The binder covers a mostly helical surface of a MerR family transcriptional regulator from Bacillota, where exposed leucines lie among charged side chains and short loops. It is a nanobody, numbered sequentially along its chain rather than by an antibody scheme. All structures and effects on binding here are computed from modelled interfaces, and none is measured.

Target sequence: MPSEPREYQISDLVQEFQISPRTIRYYEELGLVQPRRTAGNHRIYSRRDRARLKMILRGKMLGFSLREIAVLIQLYDIDPTEKRQYEEGLRYAYKHLEEVRHRIAELKLLEADLVEAIHAAETKYGELSAETNREETTRSENIKGVEPTHDG

Starting nanobody: QVQLQESGGGLVQAGGSLRLTCALSERTSGLFAIGWFRQPPGKEREFVASLNWVLGSTHYTDSVKGRFTISRDNAENTLYLQMNSLKTEDTAVYYCAAVDLDEVEGDGGFDYWGQGTQVTVSS

Here is the predicted structure of the unmutated complex.
Amino acid sequence: MPSEPREYQISDLVQEFQISPRTIRYYEELGLVQPRRTAGNHRIYSRRDRARLKMILRGKMLGFSLREIAVLIQLYDIDPTEKRQYEEGLRYAYKHLEEVRHRIAELKLLEADLVEAIHAAETKYGELSAETNREETTRSENIKGVEPTHDG
Amino acid sequence: QVQLQESGGGLVQAGGSLRLTCALSERTSGLFAIGWFRQPPGKEREFVASLNWVLGSTHYTDSVKGRFTISRDNAENTLYLQMNSLKTEDTAVYYCAAVDLDEVEGDGGFDYWGQGTQVTVSS
């Protein structure tokens, strides 16, 4: 198995995570990642910086706030067992799951309303279309023997 | 909604010191991070230093490391930038800027900006 790199350039992280260099520099400016500089003025990211970036991106995907993500990063740095990180991460995840479930319930009510509104509109449209077809048929029959065109 | 007001700019000789102050509104409960940016004459605005309001960590651009120090007072309503060993290339308008605590999008910039304060370093 290939070993993981000890150090990363910004381009490595851009490619791995499919995010812009501006986004990575933004996290650096926020103090969430802390690369060092080489003599040639290139940013070098550690395995820890990569792990922090992963935690940030994962937390964003799950809807965590920057505050929640910062707490998880801090716990990662302090607790090598990761037990406290998992405890807090699970607490945040259950909170957000409950918020998602609440939104799903609201969307189900909206769905029911739309289904009802669509049904009513389809019924009315069908009534209007039937009236139009009868009026056209009547008009065609009144124009002396022109065979009516029937279309659905 | 954070209001930011910079002060402390002025004219100083190279090698001198200056302290910038960023006064924060009474509504600081929404901050995640705060920092200093600068815009040199005819150039784009660039990052200088930041303090993460939640973690307490600091970050500095390489050109100011060891010369500039960012700090806050015990009241948490004022941010400072102590600038020592100033160079002519430090001449710029300095802006205080902040990030909202509830920012979920990770690729935004700083959300709130002050009006800026001029720092001029003469040779």
């Amino acid at each position: 198995m290939p070993s993981e790199p000890r150090e990363y350039q910004i381009s490595d992280l851009v490619q791995e995570f499919q995010i812009s260099p501006r986004t990575i520099r933004y996290y650096e400016e926020l103090g969430l990642v802390q690369p060092r500089r080489t003599a040639g003025n290139h940013r070098i990211y550690s395995r820890r910086d990569r792990a922090r970036l992963k935690m940030i991106l994962r937390g964003k995907m799950l809807g965590f706030s920057l505050r929640e993500i910062a707490v998880l990063i801090q716990l990662y740095d302090i607790d090598p067992t990761e037990k406290r990180q998992y405890e807090e991460g699970l607490r945040y995840a259950y909170k957000h799951l409950e918020e998602v479930r609440h939104r799903i319930a609201e969307l189900k009510l909206l769905e029911a309303d739309l289904v009802e509104a669509i049904h009513a509109a389809e019924t009315k449209y069908g009534e209007l279309s039937a009236e139009t077809n009868r009026e056209e048929t009547t008009r065609s029959e009144n124009i002396k023997g022109v065979e009516p065109t029937h279309d659905g | 909604q954070v209001q930011l007001q910079e002060s402390g700019g002025g004219l100083v000789q190279a090698g001198g010191s200056l302290r910038l102050t960023c006064a924060l509104s009474e509504r600081t409960s929404g901050l995640f991070a705060i920092g200093w940016f600068r815009q040199p004459p005819g150039k784009e605005r660039e990052f200088v230093a930041s303090l993460n309001w939640v973690l307490g960590s600091t970050h500095y651009t390489d050109s100011v490391k060891g010369r500039f120090t960012i700090s806050r007072d015990n009241a948490e309503n004022t941010l400072y930038l102590q600038m020592n060993s100033l160079k002519t290339e430090d001449t710029a308008v300095y802006y205080c800027a902040a990030v909202d605590l509830d920012e979920v999008e990770g690729d935004g910039g700083f959300d709130y900006w002050g009006q800026g304060t001029q720092v001029t370093v003469s040779s």

At the start, the binder's Phe32, Ala33, Val99 and Phe110 gather around the target's Leu30. CDR2 hydrogen-bonds to the nearby target backbone, and CDR3 reaches the target's Leu66 and Arg67. Each step mutates the running best, initially this starting design, and is compared with it.

## Step 1

The binder's Asn52 in CDR2 hydrogen-bonds to the backbone of target Leu30, while Phe110 in CDR3 packs against that leucine. What does N52P+F110H do?

Prediction: Affinity is expected to fall sharply, and no reliable pose emerges. Proline cannot donate the hydrogen bond and histidine is more polar than phenylalanine, so either mutation could be responsible.

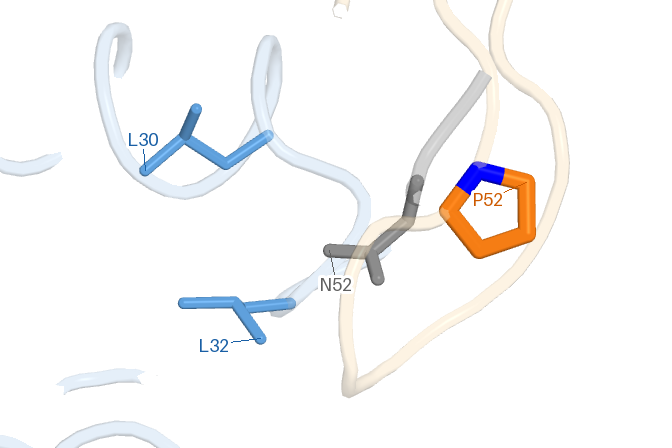
N52P, overlaid on the earlier pose near target Leu30 and Leu32, with the old side chain gray, the new one orange and target residues blue. The close-ups each come from a single predicted structure, whose polar contacts are dashed; the description keeps to bonds found in a majority of the models.

## Step 2

Leu101 in CDR3 rests against the target's Arg67. How does L101A fare?

Prediction: The mutation is expected to enhance affinity and joins the running best. Ala101 still touches Arg67 and adds backbone-to-backbone hydrogen bonds with target Leu66 and Arg67. Elsewhere, binder Ser29 bonds to target Arg67, Val104 meets target Gly63, and Phe110 reaches target Tyr26. The smaller side chain probably lets the two main chains approach closely enough to pair.

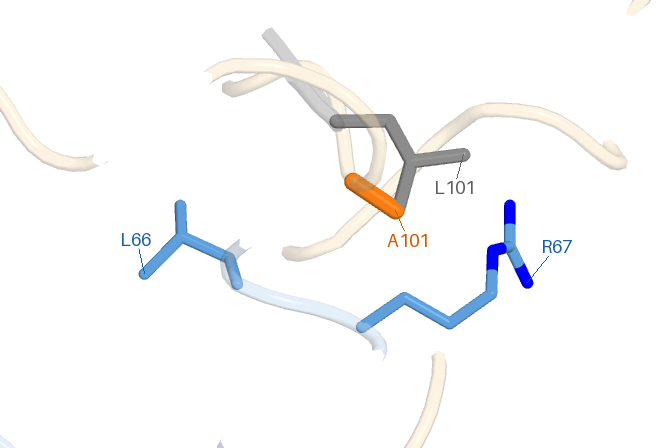
L101A beside target Leu66 and Arg67.

## Step 3

Gly106 in CDR3 makes a backbone hydrogen bond to target Lys60. What follows from G106L?

Prediction: Computed affinity stays about level, and the mutation is set aside. Leucine packs against target Tyr27, Lys60 and Leu66, and binder Asp107 gains a salt bridge to Lys60. The glycine's hydrogen bond and binder Ser29's bond to target Arg67 disappear, so gains and losses may cancel.

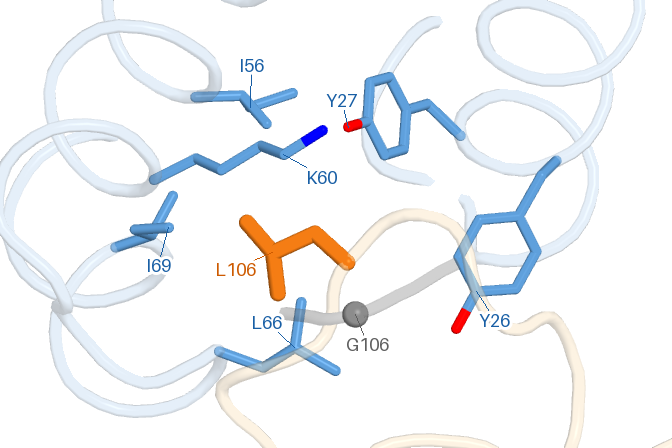
G106L among target Tyr26, Tyr27, Ile56, Lys60, Leu66 and Ile69.

## Step 4

Phe32 in CDR1 sits against target Leu30, Leu32, Leu66 and Ala70, while Glu105 in CDR3 lies along target Tyr27, Lys60 and Leu66. What is the effect of F32Y+E105D?

Prediction: The variant is inferior by the score and is dropped. Tyr32 keeps the same partners and Asp105 hydrogen-bonds to target Tyr26 and Tyr27, but binder Ser57 and Gly109 lose hydrogen bonds. A hydroxyl may sit poorly in the leucine patch, though this pair cannot establish that.

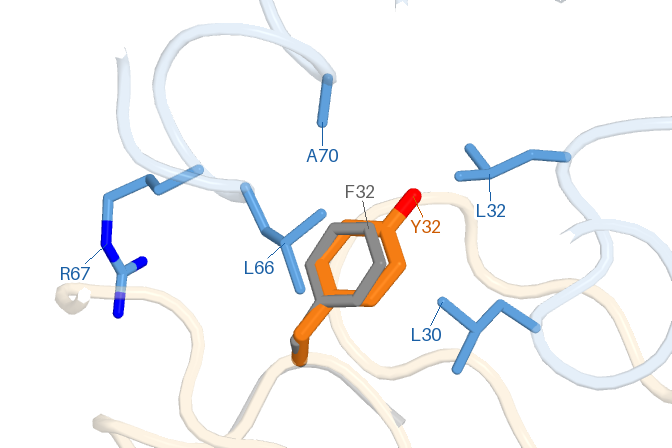
F32Y with target Leu30, Leu32, Leu66, Arg67 and Ala70.

## Step 5

In CDR2, Ser50 hydrogen-bonds to the backbone of target Glu29, and His59 leans on target Glu28. Where does S50Y+H59N lead?

Prediction: Predicted affinity decreases steeply, so neither mutation stays. Tyr50 trades the hydrogen bond for packing on target Glu29 and Leu30, Asn59 finds no lasting partner, and binder Asp62 loses its salt bridge to target Arg37. The large ring may push this flank away, although losing the histidine could also matter.

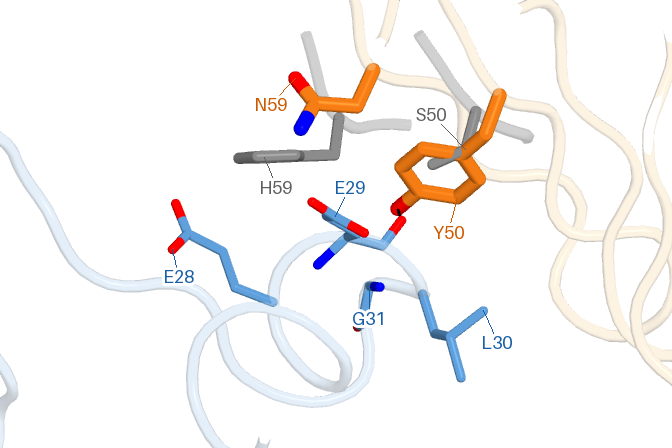
S50Y+H59N near target Glu28, Glu29, Leu30 and Gly31.

## Step 6

Thr58 in CDR2 only grazes target Gln34, and Glu103 in CDR3 pairs its backbone with that of target Leu66. What comes of T58I+E103L?

Prediction: Little change in affinity is expected, and the running best stands. Ile58 has no consistent contact, while Leu103 preserves the backbone bond, which presumably does not need the glutamate side chain.

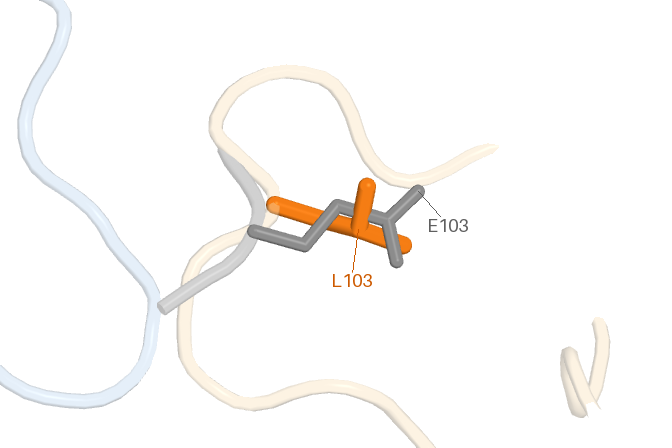
E103L, with no target residue near enough to draw.

## Step 7

Binder Glu103 bonds to target Leu66 through its backbone, and binder Glu105 touches target Tyr27, Lys60 and Leu66. How does E103A+E105D compare?

Prediction: The two designs are about even by the score, and the pair is not kept. Ala103 retains the backbone bond, and the shorter Asp105 hydrogen-bonds to and packs against target Tyr27. Since E105D is tolerated here, F32Y becomes the likelier cause of the decline in step 4.

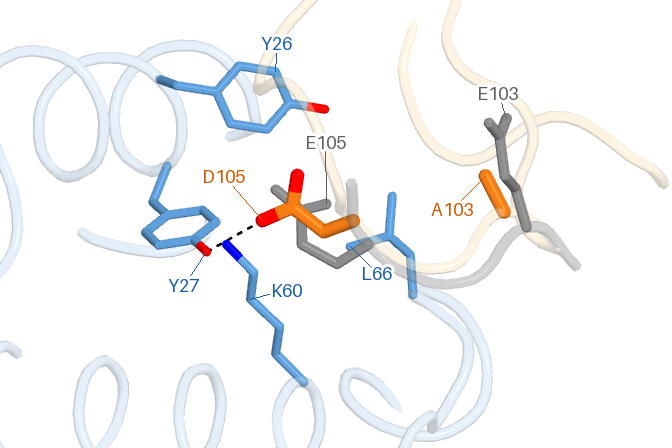
E103A+E105D near target Tyr26, Tyr27, Lys60 and Leu66.

## Step 8

Leu55 in CDR2 contacts target Ala70 and Gln74. What does L55I bring?

Prediction: Modelled affinity is essentially unchanged, so leucine stays. Isoleucine reaches the same partners, suggesting that this spot accepts either branching pattern in a nonpolar side chain of this size.

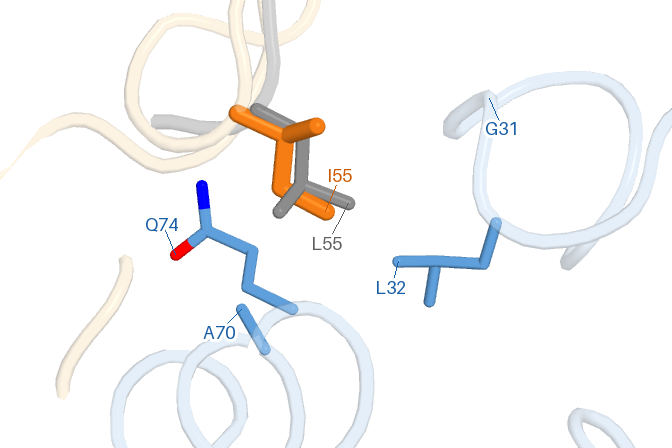
L55I with target Gly31, Leu32, Ala70 and Gln74.

## Step 9

Val104 in CDR3 lies against Gly63 in a target loop. What happens with V104T?

Prediction: No clear shift in affinity is expected, and the mutation is left behind. Threonine packs on target Ser65 instead. Its shape resembles valine's, and this loop seems able to accommodate a hydroxyl.

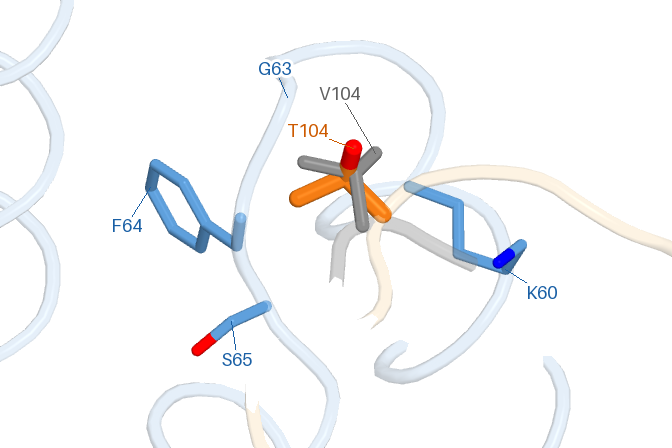
V104T beside target Lys60, Gly63, Phe64 and Ser65.

## Step 10

Binder Phe32 covers target Leu30, Leu32, Leu66 and Ala70, whereas Asp100 in CDR3 just brushes target Leu66. What does F32W+D100L yield?

Prediction: The pair is expected to reduce affinity greatly and is discarded. The complex has no dependable pose from which to read contacts. Tryptophan may be too large for the patch, or removing the aspartate may disturb CDR3.

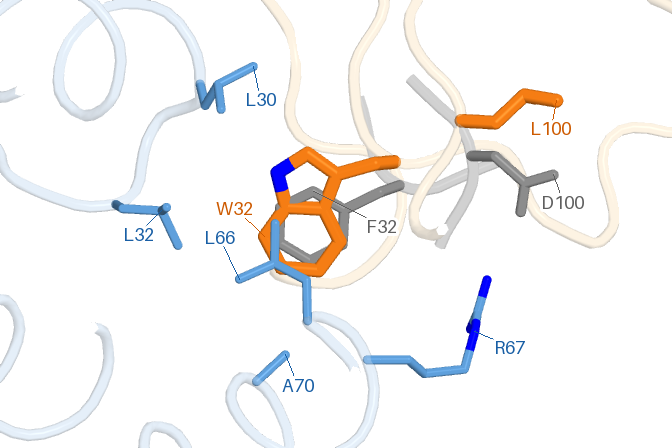
F32W+D100L near target Leu30, Leu32, Leu66, Arg67 and Ala70.

## Step 11

Ser29 in CDR1 and Gly106 in CDR3 make backbone hydrogen bonds to target Arg67 and Lys60, respectively. How does S29N+G106N perform?

Prediction: Predicted affinity holds roughly steady, leaving the running best in place. Asn29 keeps its bond, as suits a main-chain interaction. Asn106 only skims target Tyr26 and Lys60, so the glycine's bond appears dispensable.

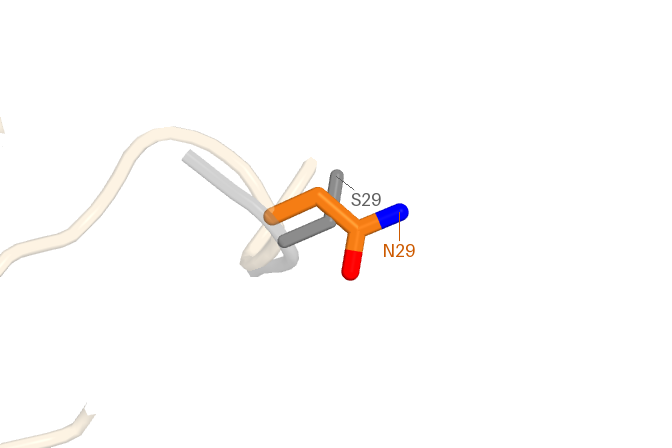
S29N, with no target residue within drawing range.

## Step 12

Binder Ser29 bonds to target Arg67 through its backbone, and Val99 in CDR3 packs against target Leu30. What results from S29W+V99Y?

Prediction: The variant is far inferior by the score and goes no further. Trp29 makes no stable contact. Tyr99 hydrogen-bonds to target Tyr26 and also touches Leu30 and Leu66, but binder Ala101 and Glu103 lose their backbone pairing with the target. The ring may wedge CDR3 away, though the tryptophan could contribute.

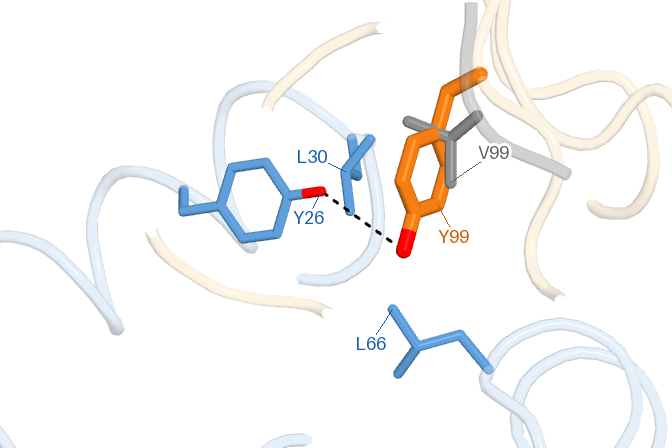
V99Y with target Tyr26, Leu30 and Leu66.

## Step 13

Binder Val99 has target Leu30 as its partner. What does V99W do alone?

Prediction: Predicted affinity decreases markedly, and valine stays. Tryptophan leaves Leu30 for target Tyr26 and Leu66. Binder Ala101 again loses its backbone bonds, and Asp102 its salt bridge to target Arg67. Both aromatic replacements thus point to limited room at position 99, where extra bulk seems to cost the neighboring hydrogen bonds.

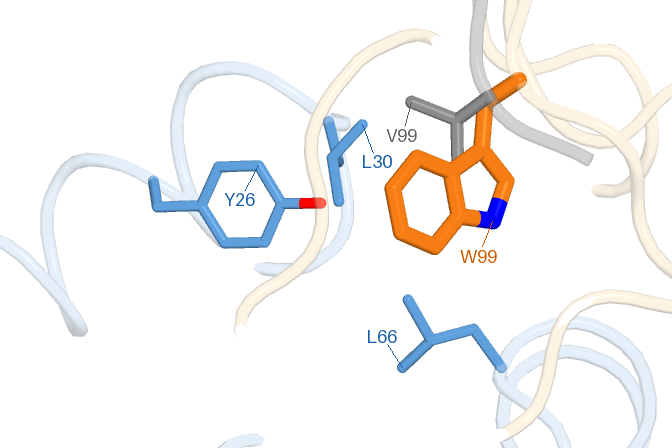
V99W with target Tyr26, Leu30 and Leu66.

## Step 14

The ring of binder Phe32 spans target Leu30, Leu32, Leu66 and Ala70. What is the outcome of F32L?

Prediction: Affinity is expected to remain similar, and phenylalanine is retained. The new leucine touches only target Leu30 and Leu66, but binder Val54 picks up target Ala70 and binder Leu55 picks up target Leu32. CDR2 apparently makes up for the smaller side chain.

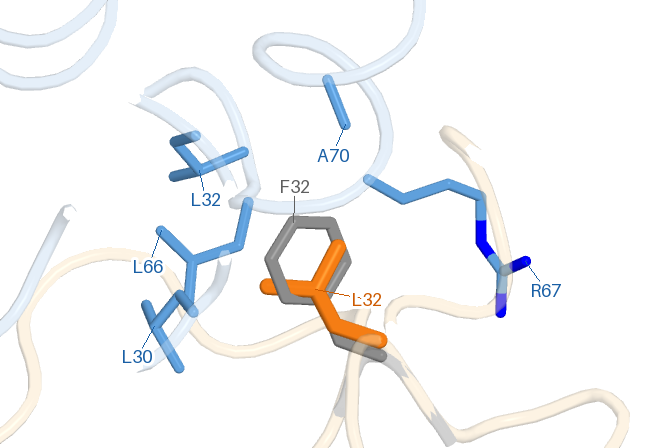
F32L among target Leu30, Leu32, Leu66, Arg67 and Ala70.

## Step 15

Ser57 in CDR2 hydrogen-bonds to the backbone of target Gly31, and Gly106 in CDR3 uses its own backbone to bond to target Lys60. What does S57N+G106L give?

Prediction: Predicted affinity increases, and both mutations enter the running best. Asn57 keeps the bond to Gly31. Leu106 packs on target Tyr27, Lys60 and Leu66 and makes a backbone hydrogen bond to Tyr27, while binder Asp107 forms a salt bridge with Lys60. G106L alone was neutral, so the gain may come from Asn57 or from the combination; the contacts do not settle which.

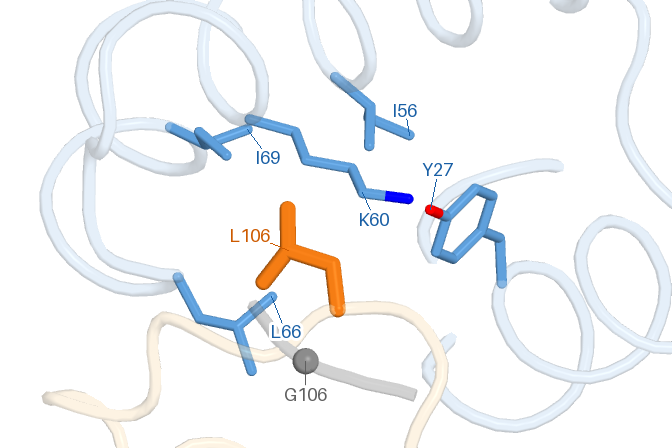
G106L with target Tyr27, Ile56, Lys60, Leu66 and Ile69.

## Step 16

Binder Phe110 packs against target Tyr26 and Leu30. How does F110S turn out?

Prediction: This mutation is expected to reduce affinity and is not adopted. Serine holds no regular contact, binder Asp107 loses its salt bridge, and the backbone bond to target Tyr26 shifts from binder Gly109 to Gly108. The ring probably both covers nonpolar surface and steadies CDR3.

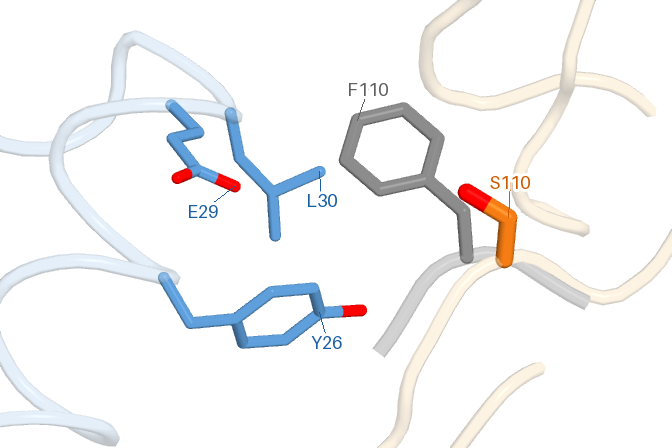
F110S near target Tyr26, Glu29 and Leu30.

## Step 17

Binder Val104 now touches target Ser65, while Gly108 in CDR3 has no persistent partner. What follows from V104T+G108P?

Prediction: Computed affinity hardly moves, and the running best remains. Thr104 contacts target Gly63 and Ser65, and Pro108 packs on target Tyr26. However, binder Leu106 loses its hydrogen bond and its contact with target Leu66, and binder Asp107 loses its salt bridge, plausibly offsetting the gains.

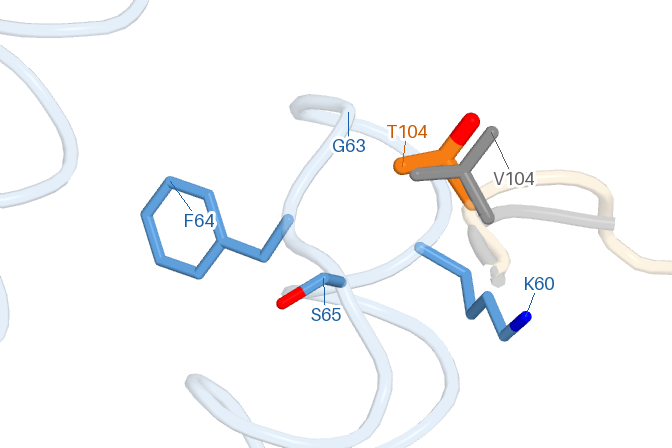
V104T with target Lys60, Gly63, Phe64 and Ser65.

## The resulting design

The overall best carries S57N+L101A+G106L. It is far superior to the start by the score, with moderate confidence in its predicted interface.

Final nanobody: QVQLQESGGGLVQAGGSLRLTCALSERTSGLFAIGWFRQPPGKEREFVASLNWVLGNTHYTDSVKGRFTISRDNAENTLYLQMNSLKTEDTAVYYCAAVDADEVELDGGFDYWGQGTQVTVSS

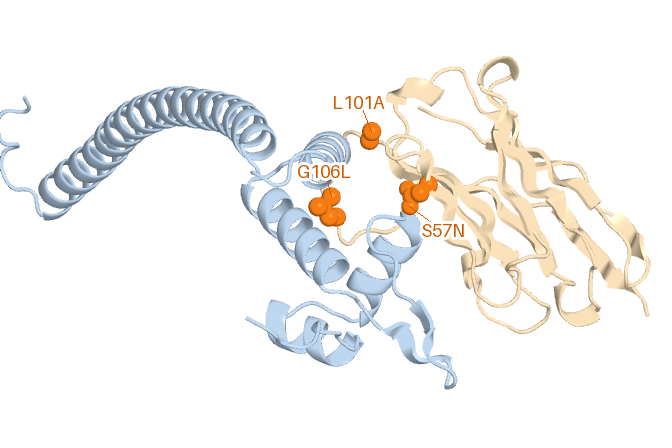
The whole final complex, with the target pale blue, the binder pale orange and side chains that differ from the start as orange spheres.

## What does this target want from a binder?

The predictions favor well-fitted nonpolar cover around target Leu30: phenylalanine or leucine at binder position 32, compact valine at 99 and phenylalanine at 110. They also favor alanine at 101, which appears to let CDR3 pair its backbone with target Leu66 and Arg67. Leucine at 106, against target Tyr27, Lys60 and Leu66, is favored when accompanied by asparagine at 57.

In the modelled complex, the binder's small polar Ser50, Asn52 and Asn57 hydrogen-bond to the target backbone from Glu29 to Gly31, and His59 meets target Glu28. Binder Asp62, Asp102 and Asp107 pair with target Arg37, Arg67 and Lys60, respectively. Binder positions 55, 103 and 104 tolerate the replacements tried.

The predictions argue against large aromatics at 99 and serine at 110. Less certainly, because they appear only in pairs, they also discourage tyrosine or tryptophan at 32, tyrosine at 50 and proline at 52. Above all, they favor side chains that cover the target's leucines while leaving the backbone hydrogen bonds around them intact.